# Substitutions in a Minibinder Against a DUF3990 Domain-Containing Protein

The target is a DUF3990 domain-containing protein from *Longimicrobium*.

Target sequence: MLFPPPPWTNGPIRLYHGTGLASATEILATGVVVSRGRPGTDFGPGFYTTTLERQAQTWAYEQADRDNAPAAVVALDLSREDLAGLATLSFVRGDFAAEDFWSFVVHCRLALDGGHARWGGNKLYDVVAGPVSSFWKQRLLIANVDQISFHSFAAQNILNAAPKEISWISNR

Starting minibinder, the first template: MTLVEQFHELAQKIVKQLLTPEETFNTYKDLKKAYEEDQTLSEEDRAIIEEYIEDVYDYLGPN

The two are predicted to dock like this:
Amino acid sequence: MLFPPPPWTNGPIRLYHGTGLASATEILATGVVVSRGRPGTDFGPGFYTTTLERQAQTWAYEQADRDNAPAAVVALDLSREDLAGLATLSFVRGDFAAEDFWSFVVHCRLALDGGHARWGGNKLYDVVAGPVSSFWKQRLLIANVDQISFHSFAAQNILNAAPKEISWISNR
Amino acid sequence: MTLVEQFHELAQKIVKQLLTPEETFNTYKDLKKAYEEDQTLSEEDRAIIEEYIEDVYDYLGPN
């Protein structure tokens, strides 16, 4: 095998969140607040992560511009055991014909009530994982990129227990 | 290239993952500034560009 992957150890998963440097510093100092998530997002208001740091950098530039600050990425090392205790909705496909995925994305992006949280108790799912839309109105996705969004207080507690660091800062 | 064509090209490069995060954001900002300053655009072209701006914004900011 020319490019062997590392051995599987069921260790923590490293996830990346892109934001402005001021917000990244606040996350390290005082933690994540999932209720600050913006509306009109693929899976609804929440704290968005990806396994691909480059994608988090893309998200960071937009937020940094809003904050008038450098762009930054926070890396979080989440326990798989902790994640296994959360209610998770996963989407594997995001191609044009993936009706279930696109129905969910359209619902969340258009919903004024916080997306998938309509069923009382705030959140039907603590976590949503799936493909990343590029242009959701055209059912287009970004190839080979994922997102994992966190929506509940239970998810927030797991995020805040996770080791965190600023893994990247933009070159101004 | 027309401004409409430049927004279309940006959208295609995003879908094909041909740009770095910095290039994507800087190109978007430059095109948006050019749009805001261009007094010669038809109403049809303005509507098309506004759709591109909304779509790229949705792509850039799911945080």
């Amino acid at each position: 095998m020319l490019f062997p992957p590392p051995p599987w150890t069921n260790g923590p998963i490293r996830l990346y969140h892109g934001t402005g440097l001021a917000s990244a510093t606040e996350i390290l100092a005082t933690g994540v607040v999932v209720s600050r998530g913006r509306p009109g997002t693929d899976f609804g208001p929440g704290f968005y992560t990806t396994t691909l740091e480059r994608q988090a950098q893309t998200w960071a530039y937009e937020q940094a511009d809003r904050d008038n600050a450098p762009a930054a990425v926070v890396a979080l090392d989440l326990s798989r055991e902790d994640l296994a205790g959360l209610a998770t909705l996963s989407f594997v496909r995001g191609d044009f014909a993936a009706e279930d995925f696109w129905s969910f994305v359209v619902h969340c992006r258009l919903a004024l009530d916080g997306g998938h949280a309509r069923w009382g108790g705030n959140k039907l799912y603590d976590v949503v994982a799936g493909p990343v839309s590029s242009f959701w109105k055209q059912r287009l996705l970004i190839a080979n990129v994922d997102q994992i969004s966190f929506h509940s207080f239970a998810a927030q507690n797991i995020l805040n227990a996770a080791p965190k660091e600023i893994s990247w800062i933009s070159n101004r | 290239m027309t401004l409409v064509e430049q927004f279309h090209e940006l959208a295609q490069k995003i879908v094909k993952q041909l740009l770095t995060p910095e290039e994507t954001f800087n190109t978007y900002k430059d095109l948006k500034k050019a749009y805001e300053e261009d007094q010669t655009l038809s109403e049809e072209d303005r509507a098309i560009i506004e759709e591109y701006i909304e779509d790229v914004y949705d792509y850039l900011g799911p945080n």

Everything reported here about structure and binding is a computational estimate, derived from predicted interfaces, and none of it has been measured.

## 1. Variant F25I

The first substitution replaces Phe25, in the binder's second helix, with isoleucine. In the template, the Phe25 ring packs against Tyr61, Glu62 and Asp65, which lie along one helix of the target.

The variant is predicted to bind far more weakly, and the template stays as it is. The model no longer places the binder with confidence, so no new contacts can be read for Ile25. A likely reason is the loss of the aromatic ring, since isoleucine is still hydrophobic but offers no flat face to Tyr61.

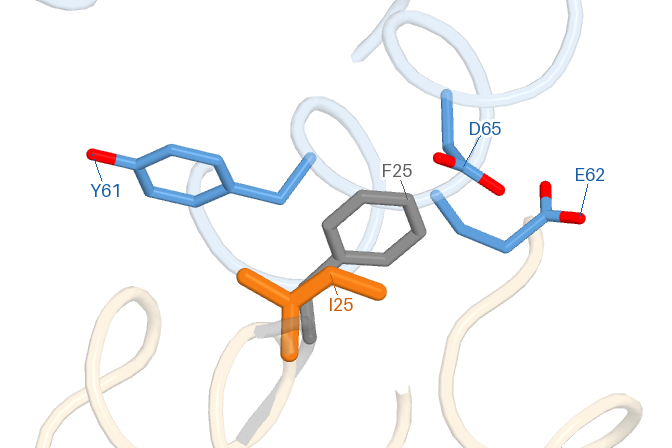
Close-up of F25I with target residues Tyr61, Glu62 and Asp65; the old side chain is gray, the new one orange and the target's residues blue. In every panel, a dashed line is a polar contact in that particular model; only those that persist from model to model count as bonds in the text.

## 2. Variant L60R

Leu60 sits near the end of the binder's third helix and packs on the target's Glu62. The substitution puts a long, positively charged arginine in its place.

Predicted binding is essentially unchanged, and the template is kept. The binder shifts in its modelled pose. Arg60 forms a salt bridge with the target's Asp42 but also lies close to Arg109, which carries the same charge. Elsewhere, Glu51 gains a salt bridge with Lys137, while Tyr57 loses its hydrogen bond to Arg38. The even result may reflect attraction to Asp42 being offset by repulsion from Arg109.

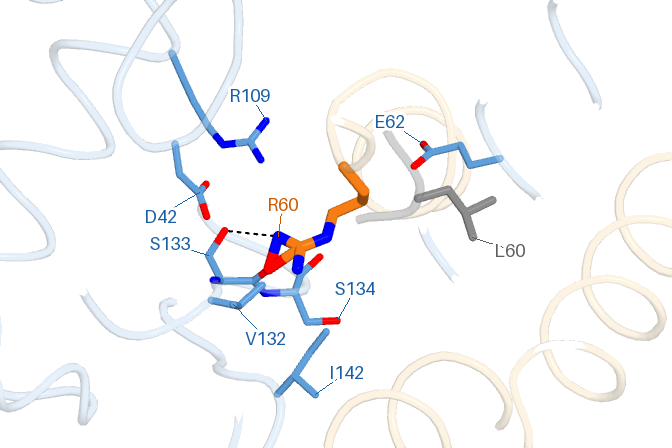
Close-up of L60R with target residues including Asp42, Glu62 and Arg109.

## 3. Variant F25L

This variant returns to Phe25, whose ring packs on the target's Tyr61, Glu62 and Asp65, and substitutes leucine. Like isoleucine, leucine is hydrophobic and lacks a ring, but it branches one carbon further from the backbone.

A large predicted loss follows, and the template does not change. Once more the model fails to settle on a reliable placement, which leaves the contacts of Leu25 unknown. Moving the branch point does not rescue the position, which is consistent with a need for the ring itself.

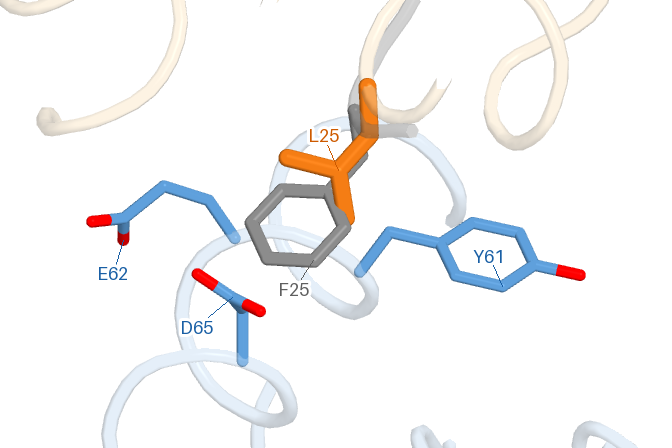
Close-up of F25L with target residues Tyr61, Glu62 and Asp65.

## 4. Variant Y59W

Tyr59, in the third helix, packs on the target's Thr58, Ser134 and Ile142. Tryptophan keeps an aromatic side chain here but is larger and has no hydroxyl group.

The substitution is expected to hurt binding, and the template is retained. No dependable pose emerges for Trp59, so its contacts cannot be compared with those of tyrosine. The added bulk may be hard to accommodate among these three residues.

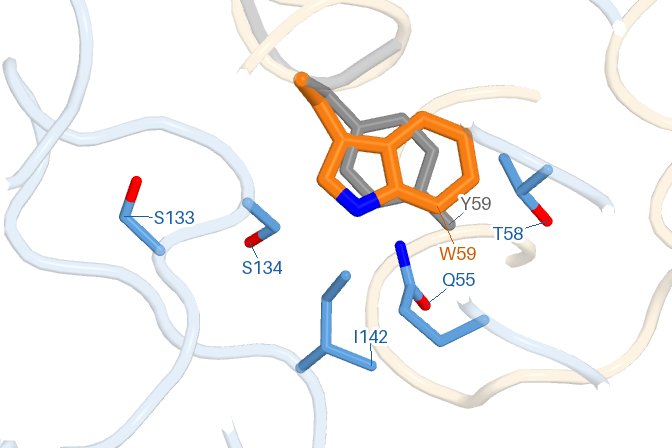
Close-up of Y59W with target residues including Thr58, Ser134 and Ile142.

## 5. Variant F25M

Methionine now replaces Phe25, again at the site that packs on the target's Tyr61, Glu62 and Asp65. Its side chain is unbranched, flexible and hydrophobic.

The modelled interaction gets weaker, though by less than with isoleucine or leucine, and the template stands. The predicted placement is again too uncertain to show what Met25 touches. Length and flexibility do not appear to substitute for an aromatic ring.

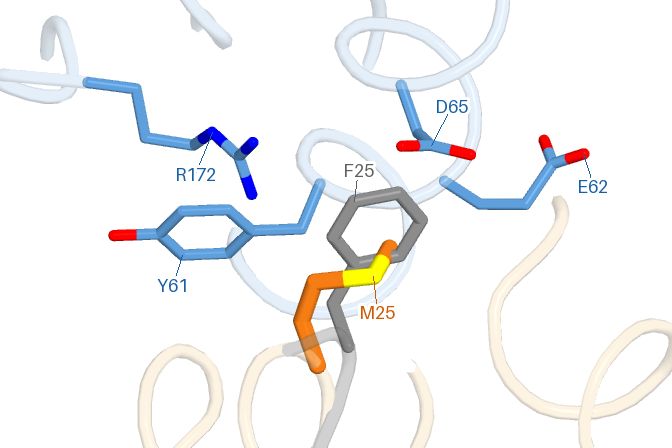
Close-up of F25M with target residues including Tyr61, Glu62 and Asp65.

## 6. Variant P62N

Pro62 lies in the loop after the third helix, where it packs on the target's Trp59. The substitution exchanges this nonpolar, rigid residue for asparagine, whose side chain can both donate and accept hydrogen bonds.

The result is a large predicted gain, and P62N is carried forward into the template. Asn62 packs on the target's Asp42 and hydrogen-bonds to its side chain and backbone, as well as to Gln147. Tyr59 also gains a hydrogen bond to Gln55. In exchange, Tyr57 and the backbone of Asn63 lose their hydrogen bonds to Arg38, and Asn63 no longer packs on His17. The polar amide probably suits the polar surroundings of Asp42 and Gln147 better than proline does.

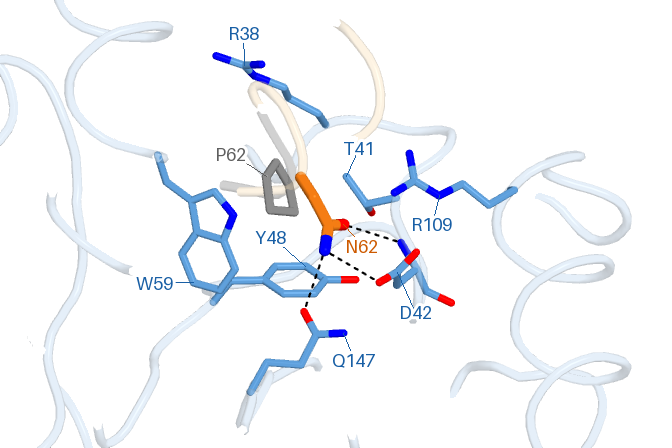
Close-up of P62N with target residues including Asp42, Trp59 and Gln147.

## 7. Variant F25N

In the updated template, Phe25 still packs on the target's Tyr61, Glu62 and Asp65. Asparagine is smaller and polar, and it tests the position with a different kind of side chain.

Predicted binding is far weaker, so the template keeps Phe25. This time the contacts can be read: Asn25 reaches only Tyr61. Nearby, Glu22 stops packing on Tyr61, and Lys29 loses both its packing and its salt bridge with Asp65. Asparagine is probably too small and too polar to replace the broad hydrophobic surface of phenylalanine.

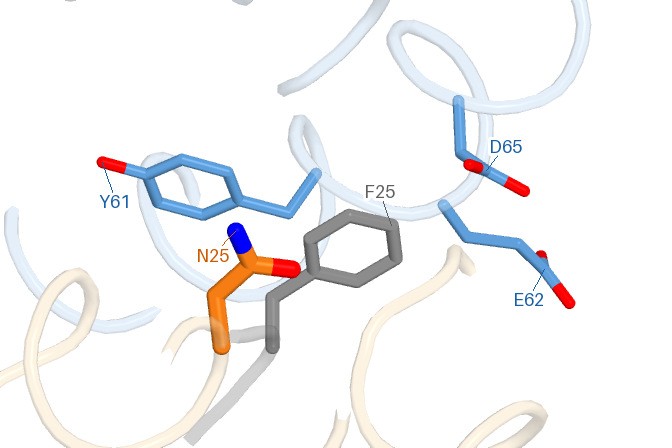
Close-up of F25N with target residues Tyr61, Glu62 and Asp65.

## 8. Variant G61S

Gly61 is at the end of the third helix. It has no side chain, and its one listed contact is a backbone hydrogen bond to the target's Arg38. Serine adds a small, polar side chain.

The variant is predicted to bind more tightly, a plain improvement, and G61S joins P62N in the template. Ser61 keeps the backbone hydrogen bond to Arg38 and also packs on Glu62. The small side chain seems to add contact without disturbing what the backbone already does.

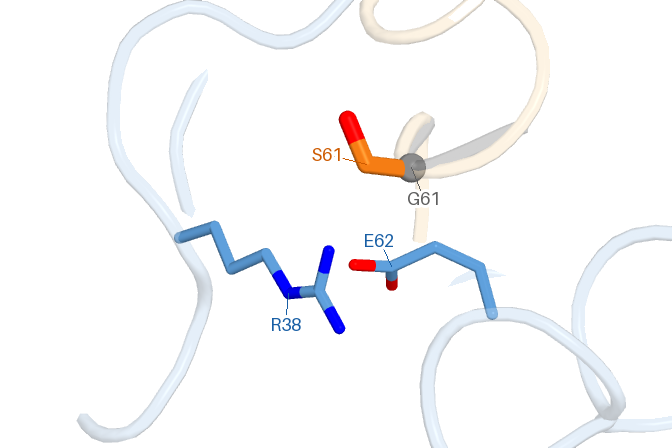
Close-up of G61S with target residues Arg38 and Glu62.

## 9. Variant I14Y

Ile14, in the first helix, packs on the target's Phe135. The substitution brings in tyrosine, which is larger, aromatic and partly polar.

This change is expected to hurt binding badly, and the template is left alone. The model gives no trustworthy position for Tyr14, so any new contact with Phe135 remains unknown. The larger side chain may simply not fit the space that isoleucine occupies.

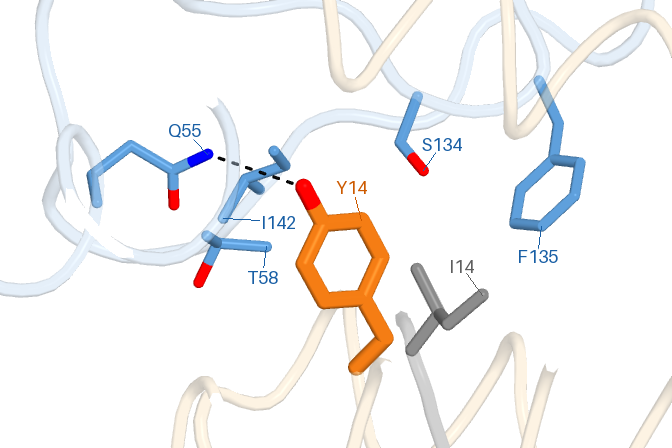
Close-up of I14Y with target residues including Phe135 and Ile142.

## 10. Variant V15I

Val15 neighbours Ile14 in the first helix and also packs on the target's Phe135. Isoleucine extends the side chain by one carbon and keeps it hydrophobic.

The modelled interaction is about as strong as before, and the template keeps valine. Ile15 still packs on Phe135 and now touches Leu140 too. The extra hydrophobic contact brings no visible benefit, and the contacts do not show why.

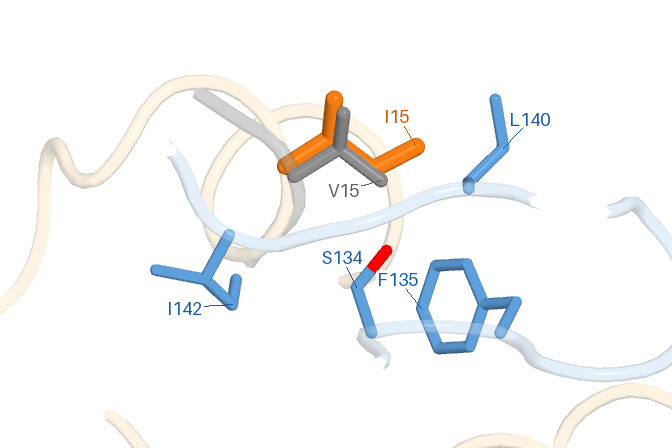
Close-up of V15I with target residues including Phe135 and Leu140.

## 11. Variant V56P

Val56, in the third helix, packs on the target's Phe135. Its replacement is proline, whose ring closes onto the backbone.

The predicted loss is large, and the substitution is not adopted. The pose shifts, and Pro56 has no steady contact with the target. Val15 moves from Phe135 to Leu140 and Leu141, Ile14 gains packing on Ile142, Asp55 leaves Phe135, and Lys29 no longer packs on Asp65. Proline lacks the backbone hydrogen that helices use for hydrogen bonding, so it probably disturbs the third helix.

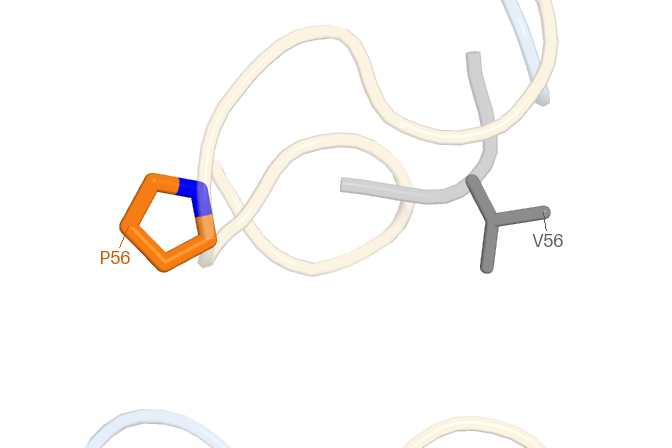
V56P, with the old binder laid onto the new pose; no target residue is close enough to be drawn.

## 12. Variant Y59L

In the current template, Tyr59 packs on the target's Thr58, Ser134 and Ile142, hydrogen-bonds to Gln55, and makes a backbone hydrogen bond to the target's Trp59. Leucine is hydrophobic but has neither a ring nor a hydroxyl.

Binding is predicted to be much weaker, and Tyr59 stays in the template. The model is not confident where the variant sits, so the fate of each contact is unclear. Leucine cannot make the side-chain hydrogen bond to Gln55, which may contribute to the loss.

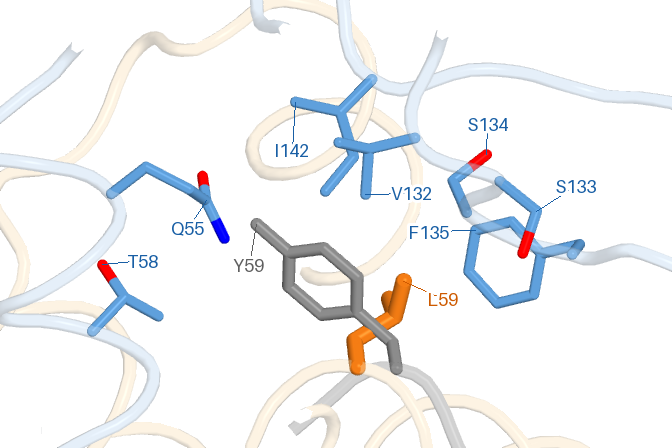
Close-up of Y59L with target residues including Gln55, Thr58, Ser134 and Ile142.

## 13. Variant L60I

Leu60 packs on the target's Glu62, as it does in the starting design. Isoleucine has the same atoms in a different arrangement, branching closer to the backbone.

The modelled interaction gets weaker, and the template retains leucine. Yet the contact list grows: Ile60 packs on Thr58 as well as Glu62, Asp55 hydrogen-bonds to Gln138, Tyr57 hydrogen-bonds to Glu62, and Asp58 forms a salt bridge with Arg109. These contacts do not explain the loss.

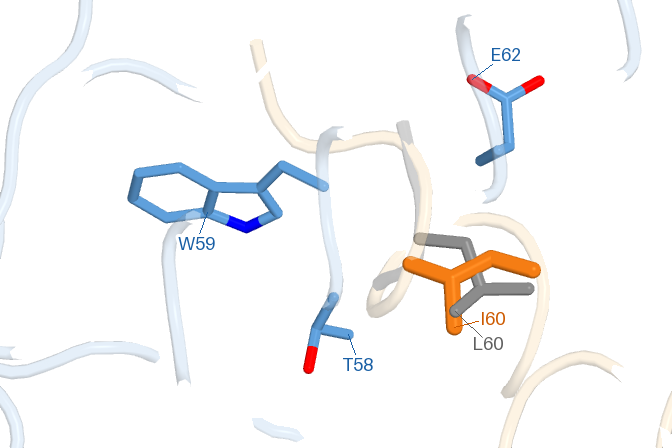
Close-up of L60I with target residues Thr58, Trp59 and Glu62.

## 14. Variant P21Y

Pro21, in the second helix, packs on four target residues: Arg54, Gln57, Thr58 and Tyr61. Tyrosine is much larger and carries a hydroxyl.

A severe predicted loss results, and Pro21 remains in the template. No confident arrangement is found for the variant, so Tyr21 cannot be assigned contacts. Its bulk may be too great for a site where the compact proline already touches several residues.

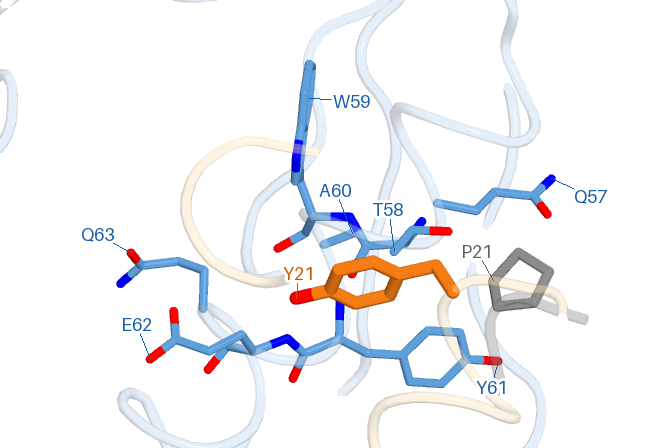
Close-up of P21Y, laid onto the earlier design's pose, with target residues including Gln57, Thr58 and Tyr61.

## 15. Variant L60Q

Glutamine now takes the place of Leu60, the residue that packs on the target's Glu62. It is similar in length to leucine but polar and uncharged.

Predicted binding is weaker, and the substitution is set aside. Gln60 still packs on Glu62, but the backbone hydrogen bond between the binder's Tyr59 and the target's Trp59 disappears. Replacing a hydrophobic side chain with a polar one may also cost some favourable burial.

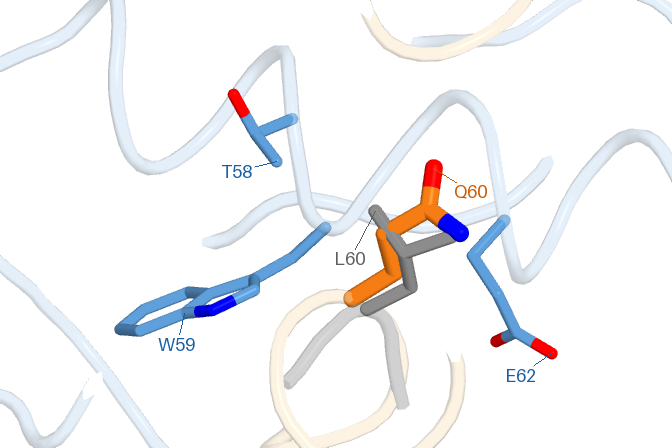
Close-up of L60Q with target residues Thr58, Trp59 and Glu62.

## 16. Variant E54Y

Glu54, in the third helix, forms a salt bridge with the target's Lys137. Tyrosine replaces its negative charge with a neutral aromatic ring.

This variant is predicted to bind far more weakly, so the template again stands. Tyr54 packs on Lys137, but the salt bridge is gone, as is the one from neighbouring Asp55. Tyr57 also loses its hydrogen bond to Arg66. New links from Asp55 to Gln138 and from Asp58 to Arg109 do not make up the difference. Loss of negative charge beside Lys137 is the likeliest cause.

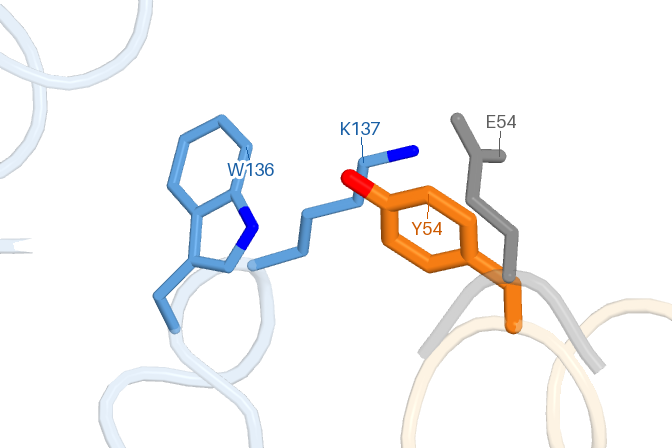
Close-up of E54Y with target residues Trp136 and Lys137.

## The final design

The best design combines P62N and G61S, and its predicted binding is far stronger than that of the starting design.

Final minibinder: MTLVEQFHELAQKIVKQLLTPEETFNTYKDLKKAYEEDQTLSEEDRAIIEEYIEDVYDYLSNN

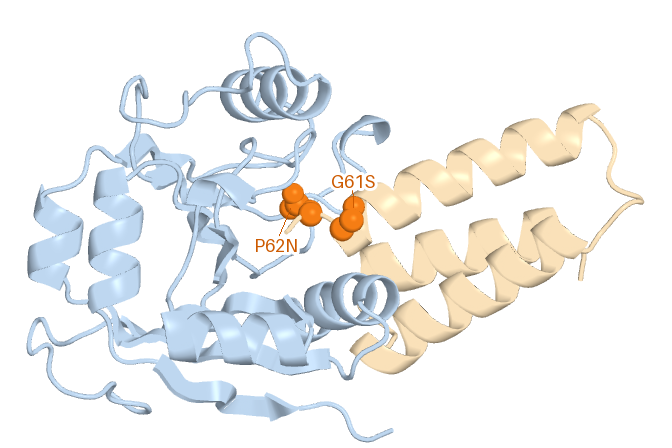
The whole final complex, with the target pale blue, the binder pale orange, and the side chains that differ from the start shown as orange spheres.

## What this target wants from a binder

The predictions favour an aromatic anchor at position 25, against the target's Tyr61, Glu62 and Asp65. Isoleucine, leucine, methionine and asparagine all weaken the modelled interaction there. Position 59 favours tyrosine specifically, as neither the larger tryptophan nor the ringless leucine replaces it.

Around the target's Phe135, the first helix favours compact hydrophobic residues: valine and isoleucine are equivalent at position 15, while tyrosine at 14 is expected to hurt. Proline is best avoided at position 56, within the third helix, yet is preferred to tyrosine at position 21. Near Lys137, a negative charge at position 54 is favoured over a neutral ring.

At the end of the third helix, a small serine at 61 and a hydrogen-bonding asparagine at 62 suit the polar surface around Arg38, Glu62, Asp42 and Gln147. Position 60 is less clear. Leucine is preferred to isoleucine and glutamine, while arginine merely matches it, and only in the starting design.